# Edits to a nanobody directed at a CRISPR-associated protein

The starting design was a nanobody modelled against a CRISPR-associated protein from Eubacteriaceae, possibly a single domain of it. All structures and binding outcomes described here were computed, and none was measured.

Target sequence: MSVFLNVSNHSSRQWSNKQRAEAEKYGKIVDIRFPPVPADISAEEVKKIAKRTFEVICQYDCSVVMLQGEFTLTYHLVNLLKQAGIRVVAACSDRQATEQVDEDGNSIKCSQFTFVQFREY

Starting nanobody: QVQLVETGGGLVQPGGSLRLSCAASGFTFKYRKMGWARQVPGKGLEWVSYIIPSGKAYYQDSVKGRFTISRDNAKSTVYLQMNSLKPEDTAVYYCATGNDFSPPNLGRLSWGQGTQVTVSS

Folding the sequences together gives this model.
């Protein structure tokens, strides 16, 4: 059976029930950590990381890849996945900014995210 | 554009064997799932077998142990070795490629024109 491949910085165990349920329509969820992309590496090194990551993805029987992470790696990896005929999506969430008061009385800003849908790249 | 051309069909007695071939063009073969579906007279389309880029193969229960799918990436060709053929294997066999070979998604695959396999005395 095909799997839903989560390639991001967050384990699917951290997802809302809605997000997991939506992903499970495509199959069992398998988590792959989005590769680290150090700020000081070259564009050519990013392309090499993208190719290696693509080769790992190709070892799975996946119907959908959710891909979210560093922009330059994401761009190259999306292109590779699309050329291979693999559906690639991002999780779309609403962001709500709130203000809270910490233990010292200072105003801090917090963000809360609510999953809405997966959208194709 | 995707082109898939099946060969190797024919008439065979029960217990016999046939080997189907599918020549593929118009896409990067080594990165694509390849497979076979069949149209049994008077019934709907059903998946038979598929093989992912890693070489891992999947089979419908009714053919497991009798049929073997394989791929030759250098020749952009997928094969189906059919042994111990039964009258219920009579169908038009289609080569296919796409994202998801599960029954709800068979209509989204790219298919060839088909080759007839007839198992009869």
């Amino acid at each position: 059976m095909s799997v839903f491949l989560n390639v991001s910085n967050h384990s699917s165990r951290q997802w809302s029930n809605k997000q997991r349920a939506e992903a499970e329509k495509y199959g069992k969820i398998v988590d792959i950590r989005f590769p680290p992309v150090p700020a000081d590496i070259s564009a050519e090194e990013v392309k090499k990381i993208a190719k290696r990551t693509f080769e790992v993805i190709c070892q799975y029987d996946c119907s959908v890849v959710m891909l979210q992470g560093e922009f330059t790696l994401t761009y190259h990896l999306v292109n590779l996945l699309k050329q291979a005929g693999i559906r690639v999506v991002a999780a779309c969430s609403d962001r709500q900014a709130t203000e809270q008061v910490d233990e010292d009385g200072n105003s801090i800003k917090c963000s809360q995210f609510t999953f809405v849908q997966f959208r194709e790249y | 554009q995707v082109q898939l051309v099946e060969t190797g069909g024919g008439l065979v007695q029960p217990g016999g064997s046939l080997r189907l071939s599918c020549a593929a063009s118009g896409f990067t073969f080594k990165y694509r799932k390849m497979g076979w579906a069949r149209q049994v007279p008077g019934k709907g389309l059903e998946w038979v077998s598929y093989i992912i880029p890693s070489g891992k193969a999947y089979y419908q229960d009714s053919v497991k142990g009798r049929f073997t799918i394989s791929r030759d990436n250098a020749k952009s060709t997928v094969y189906l070795q059919m042994n111990s053929l039964k009258p219920e294997d009579t169908a038009v066999y289609y080569c296919a490629t796409g994202n998801d070979f599960s029954p709800p998604n068979l209509g989204r695959l790219s298919w060839g024109q088909g080759t007839q396999v007839t198992v009869s005395s």

Numbering runs sequentially along each chain and follows no antibody scheme. The binder's CDR1 lay against the target's helical Phe54 and Ala84, CDR2 gathered around its loop residue Asp61, and CDR3 reached its Ser63 and Arg87. Each design was made by editing the best one so far, the incumbent.

## Arginine in place of Lys33

In CDR1, Lys33 formed a salt bridge with the target's Asp61 and a hydrogen bond to its Cys62 backbone. With arginine there, the complex was predicted to be less stable. Both interactions survived, but the binder's Asp100 left the target's Ser63. The broader guanidinium group may have fitted less well despite its matching charge.

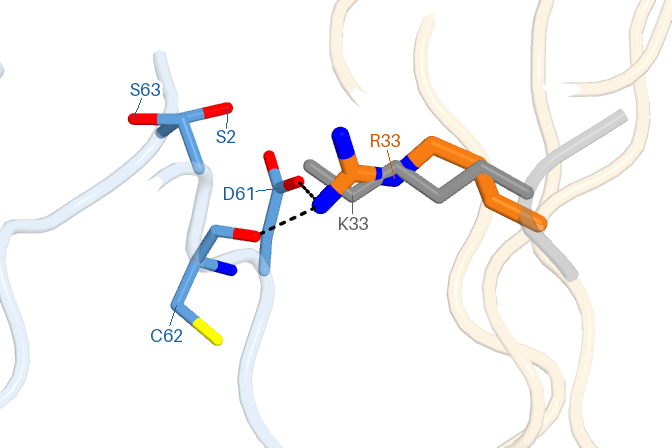
Arginine in place of Lys33 near Asp61, Cys62 and Ser63, with the old side chain gray, the new one orange and target residues blue. In every panel, a dashed line is a polar contact in that particular model; the text goes by what most predictions agree on, which may be fewer bonds.

## Threonine in place of Ala57

Ala57, in CDR2, had no lasting contact with the target. When binding was computed, the threonine variant held about as strongly as the incumbent. Threonine also stayed clear of the target, which probably explains the indifference. The edit was not kept.

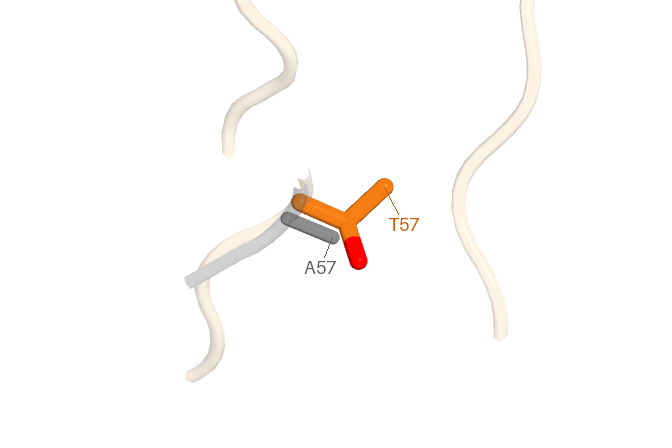
Threonine in place of Ala57, with no target residue near enough to draw.

## Methionine, glutamate, lysine and tryptophan in place of Arg32, Lys56, Tyr58 and Asn99

Arg32 rested on the target's Ala84 and Gly85, Tyr58 on its Asp61, and Lys56 made no regular contact. Asn99, in CDR3, touched the target's Ser63 and Arg87 and hydrogen-bonded to the Ser63 backbone. Predicted binding strength grew, and all four edits entered the incumbent.

Trp99 lay against the target's Cys58, Cys62 and Ile86, while Lys58 formed a salt bridge with its Asp61. Met32 touched only Ala84, and Glu56 remained free. The binder's Tyr31 and Ser54 gained hydrogen bonds to the target's Glu55 and Gln59, respectively. Nonpolar burial and charge pairing plausibly helped, although this design could not separate them.

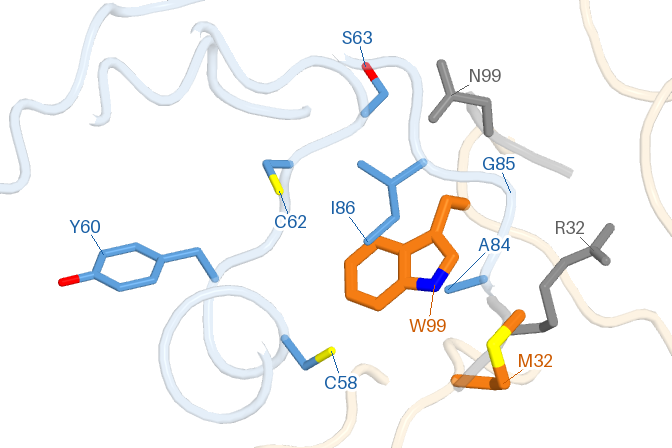
Tryptophan in place of Asn99 and methionine in place of Arg32, with target Cys58, Cys62, Ala84 and Ile86.

## Alanine, asparagine, serine and isoleucine in place of Tyr31, Lys33, Tyr50 and Trp99

Tyr31 contacted the target's Phe54 and Glu55, Lys33 and Tyr50 bonded to its Asp61, and Trp99 covered its nonpolar patch. The variant was expected to show far weaker binding than the incumbent and was dropped. It could not be placed reliably on the target, perhaps because several anchors shrank at once.

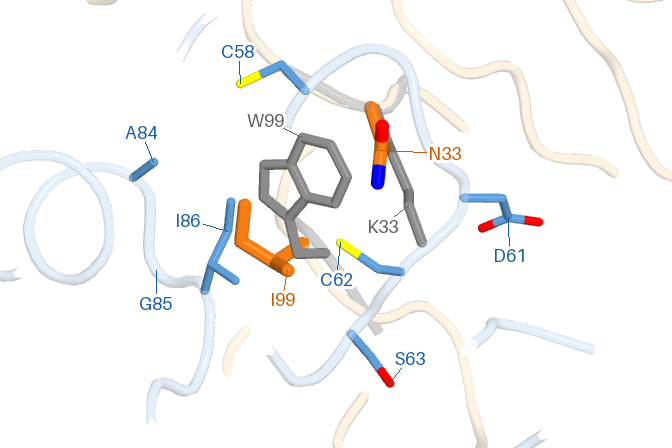
Isoleucine in place of Trp99 and asparagine in place of Lys33, laid onto the earlier pose near target Asp61, Cys62 and Ile86.

## Alanine in place of Pro53

Pro53, in CDR2, touched the target's Cys58. Alanine likely made the nanobody a tighter binder, and it was carried forward. That contact remained, and the binder's Trp99 gained a hydrogen bond to the target's Ala84 backbone. Removing proline's backbone constraint may have let the loops settle more favorably.

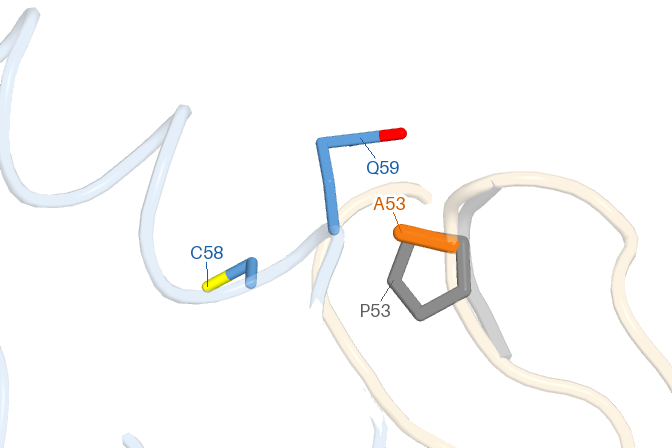
Alanine in place of Pro53 beside target Cys58 and Gln59.

## Leucine and tyrosine in place of Tyr50 and Trp99

Tyr50 leaned on and hydrogen-bonded to the target's Asp61, while Trp99 spanned its Cys58, Cys62 and Ile86. With both edits, the modelled complex was much less stable. Leu50, lacking a hydroxyl, only grazed Asp61. Tyr99 left the cysteines for the target's Ser63 and Gly85 to Arg87, hydrogen-bonding to the latter. Either loss could have been responsible.

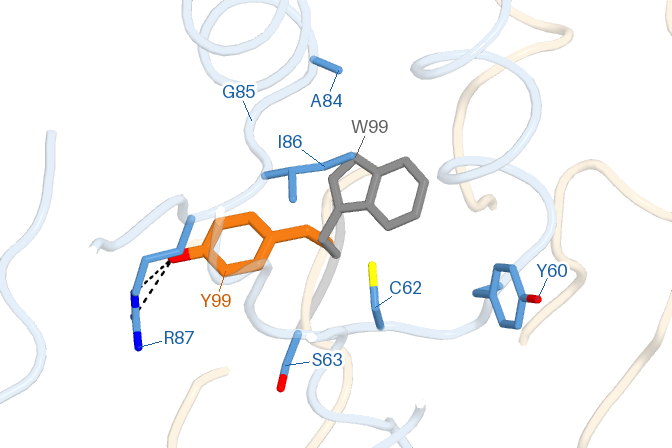
Tyrosine in place of Trp99 among target Cys62, Ser63, Gly85, Ile86 and Arg87.

## Tyrosine in place of Ala53

Ala53 touched only the target's Cys58. In predicted binding, the tyrosine variant roughly matched the incumbent, so alanine stayed. The ring also reached the target's Glu55 and Gln59, but the binder's Trp99 lost touch with Cys62. The position evidently had room for bulk, though gain and loss may have cancelled.

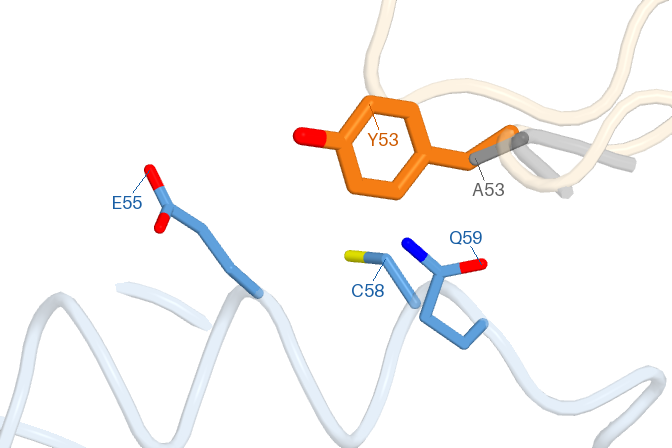
Tyrosine in place of Ala53 beside target Glu55, Cys58 and Gln59.

## Asparagine in place of Lys33

Lys33 now linked the target's Ser2, Asp61 and Cys62 backbone. With asparagine, predicted binding strength shrank sharply, and no dependable binding arrangement emerged. A short, neutral amide could not supply the salt bridge. Taken with the arginine result, this suggested that both lysine's charge and its shape mattered.

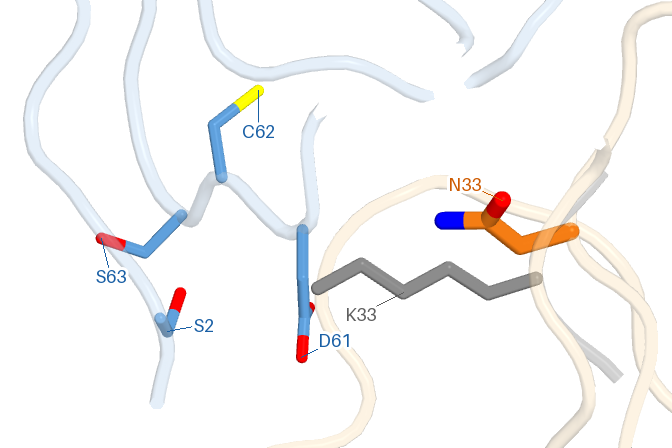
Asparagine in place of Lys33, with target Ser2, Asp61 and Cys62.

## Arginine, phenylalanine, phenylalanine and histidine in place of Tyr31, Ala53, Trp99 and Asp100

Tyr31 lay along the target helix from Lys51 to Cys58. Ala53 and Trp99 also met that cysteine, and Asp100 touched the target's Ser63. This variant would presumably have bound far more weakly than the incumbent. Its placement was too uncertain to interpret, although phenylalanine could not have reproduced Trp99's hydrogen bond.

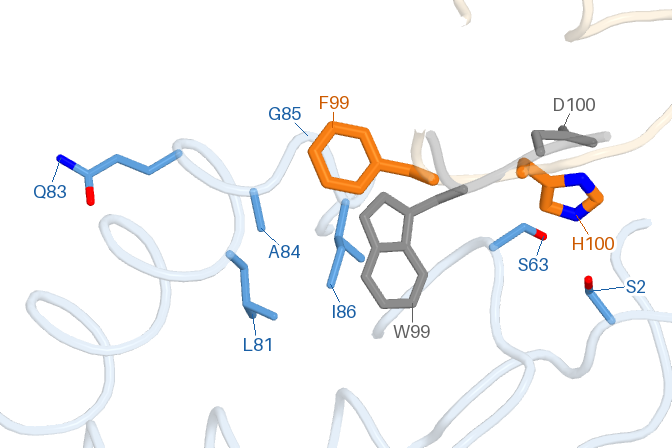
Phenylalanine in place of Trp99 and histidine in place of Asp100, laid onto the earlier pose near target Ser63, Ala84 and Ile86.

## Histidine and tyrosine in place of Lys58 and Trp99

Lys58 paired with the target's Asp61, and Trp99 bonded to its Ala84 backbone while covering the cysteines. These edits likely made a much looser binder. His58 offered Asp61 a hydrogen bond instead of a salt bridge, and Tyr99 again abandoned the cysteines for the target's Gly85 to Arg87. The recurring shift cast suspicion on tyrosine without isolating its effect.

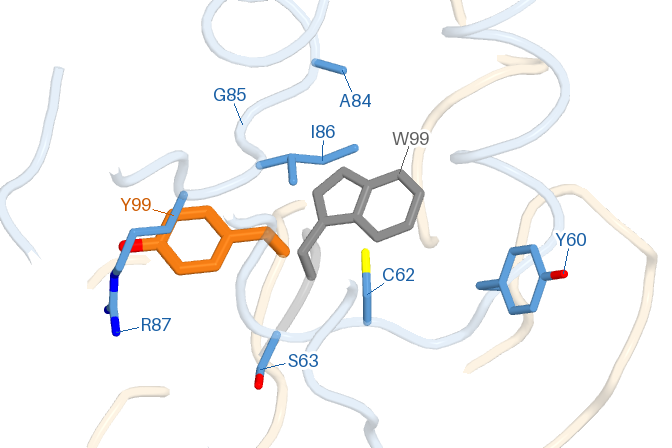
Tyrosine in place of Trp99, with target Cys62, Gly85, Ile86 and Arg87.

## Proline and glycine in place of Tyr50 and Ser54

Tyr50 held the target's Asp61, and Ser54 hydrogen-bonded through its backbone to the target's Gln59. Given these edits, the complex was predicted to be far less stable, and no credible orientation was found. Proline removed the bonding hydroxyl, and either edit might have distorted CDR2.

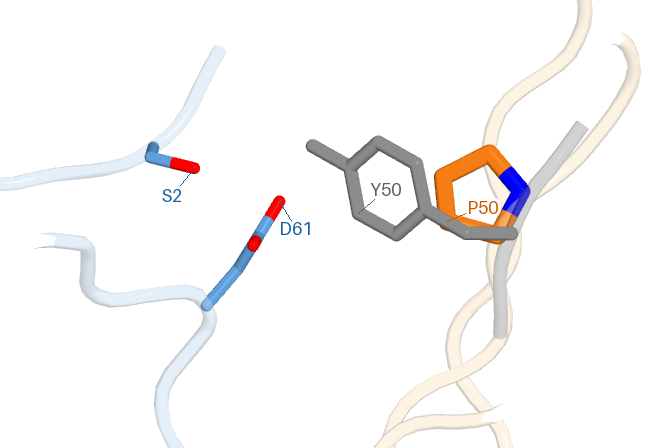
Proline in place of Tyr50 near target Ser2 and Asp61.

## Phenylalanine, isoleucine, tyrosine and arginine in place of Tyr31, Lys33, Ile52 and Ser54

Tyr31 hydrogen-bonded to the target's Glu55, Lys33 paired with its Asp61, Ile52 touched its Tyr60 and Asp61, and Ser54 met its Gln59. Computed binding was much weaker than the incumbent's, and the variant's position was unresolved. Losing Lys33's charge may have sufficed, leaving the other edits unjudged.

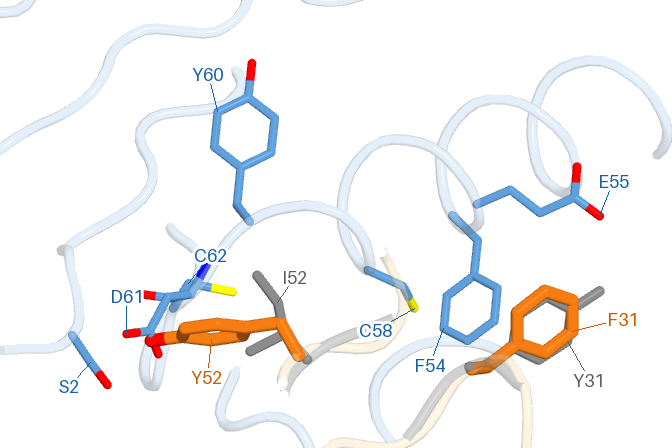
Phenylalanine in place of Tyr31 and tyrosine in place of Ile52, laid onto the earlier pose near target Phe54, Glu55, Tyr60 and Asp61.

## Glutamate and tryptophan in place of Asp100 and Phe101

In CDR3, Asp100 touched the target's Ser63, while Phe101 had no stable contact. Predicted binding strength rose, and both edits joined the incumbent. Glu100 kept Ser63 and formed a salt bridge with the target's Arg87, and the binder's Tyr50 gained a hydrogen bond to the target's Ser2. Glutamate's longer reach was a plausible cause, though Trp101, still away from the target, might have contributed indirectly.

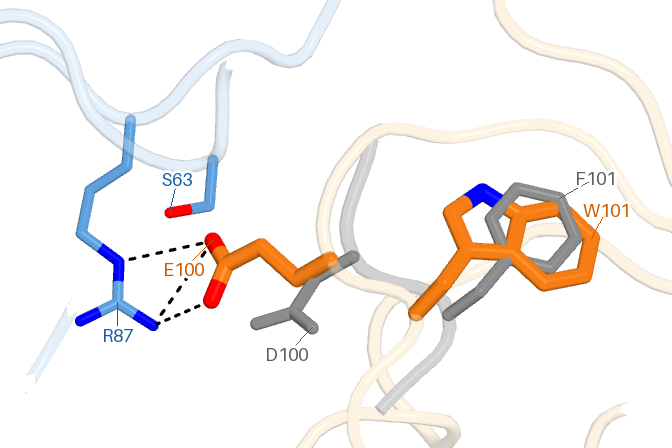
Glutamate in place of Asp100 and tryptophan in place of Phe101, with target Ser63 and Arg87.

## Asparagine in place of Trp99

Trp99 still covered the target's Cys58, Cys62 and Ile86 and bonded to its Ala84 backbone. Restoring asparagine was expected to give weaker binding than the incumbent. Asn99 touched Ile86 and hydrogen-bonded to the Cys62 backbone, but lost Cys58. The small amide presumably left the patch underfilled.

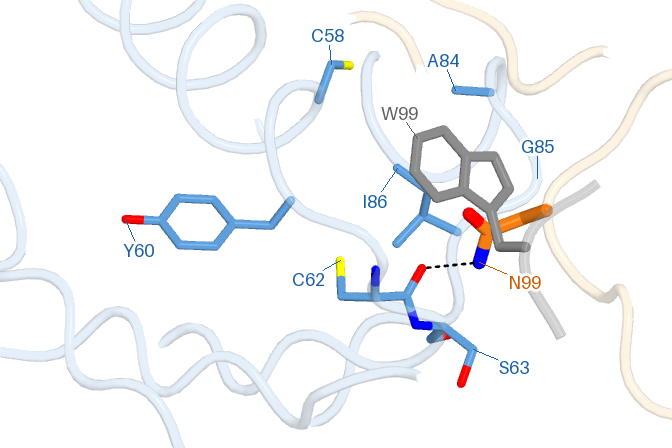
Asparagine in place of Trp99, with target Cys58, Cys62 and Ile86.

## Isoleucine in place of Trp99

Trp99, with those same contacts, was next exchanged for a branched aliphatic residue. Isoleucine likely made a far looser binder. It touched the target's Ser63, Gly85 and Ile86, missed both cysteines and formed no hydrogen bond. Since asparagine cost less, hydrophobicity alone seemed insufficient: reach and a bond to the target backbone probably both counted.

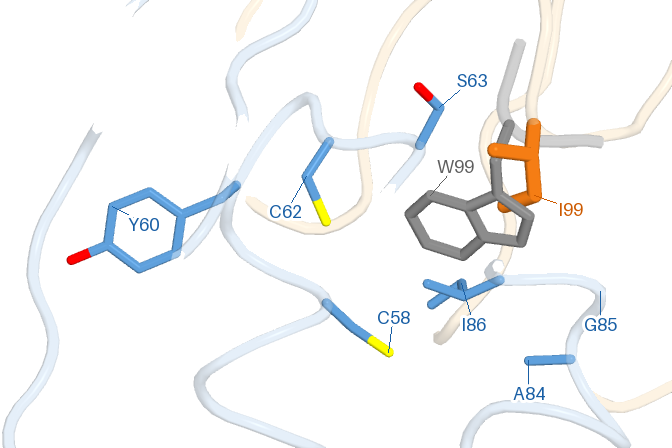
Isoleucine in place of Trp99, with target Ser63, Gly85 and Ile86.

## The resulting design and the target's preferences

The best design carried Met32, Ala53, Glu56, Lys58, Trp99, Glu100 and Trp101. It was predicted to bind far better than the start, through a confidently modelled interface.

Final nanobody: QVQLVETGGGLVQPGGSLRLSCAASGFTFKYMKMGWARQVPGKGLEWVSYIIASGEAKYQDSVKGRFTISRDNAKSTVYLQMNSLKPEDTAVYYCATGWEWSPPNLGRLSWGQGTQVTVSS

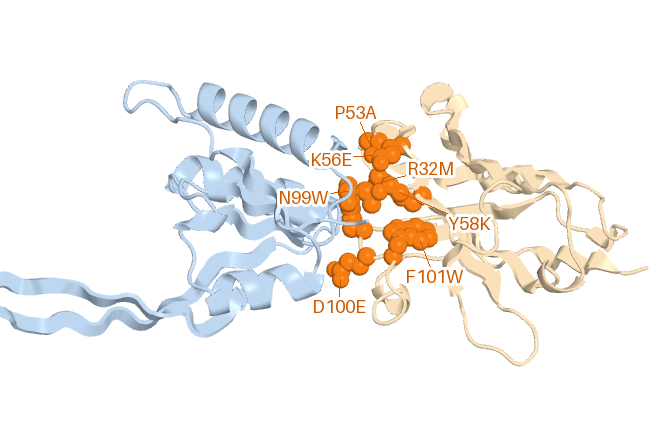
The whole final complex, with the target pale blue, the binder pale orange and side chains differing from the start as orange spheres.

The predictions most clearly favored lysine at binder position 33, facing the target's Asp61, and tryptophan at 99, covering its Cys58, Cys62 and Ile86 while bonding to the Ala84 backbone. Evidence from combined edits also supported Tyr50 and Lys58 around Asp61, Tyr31 along the helix bearing Glu55, and Glu100 opposite Arg87. Alanine or tyrosine suited binder position 53, and threonine at 57 made little difference.

The predictions argued against proline at 53, any tested replacement of Lys33, smaller side chains at 99, and combinations that removed polar partners of the target's Asp61.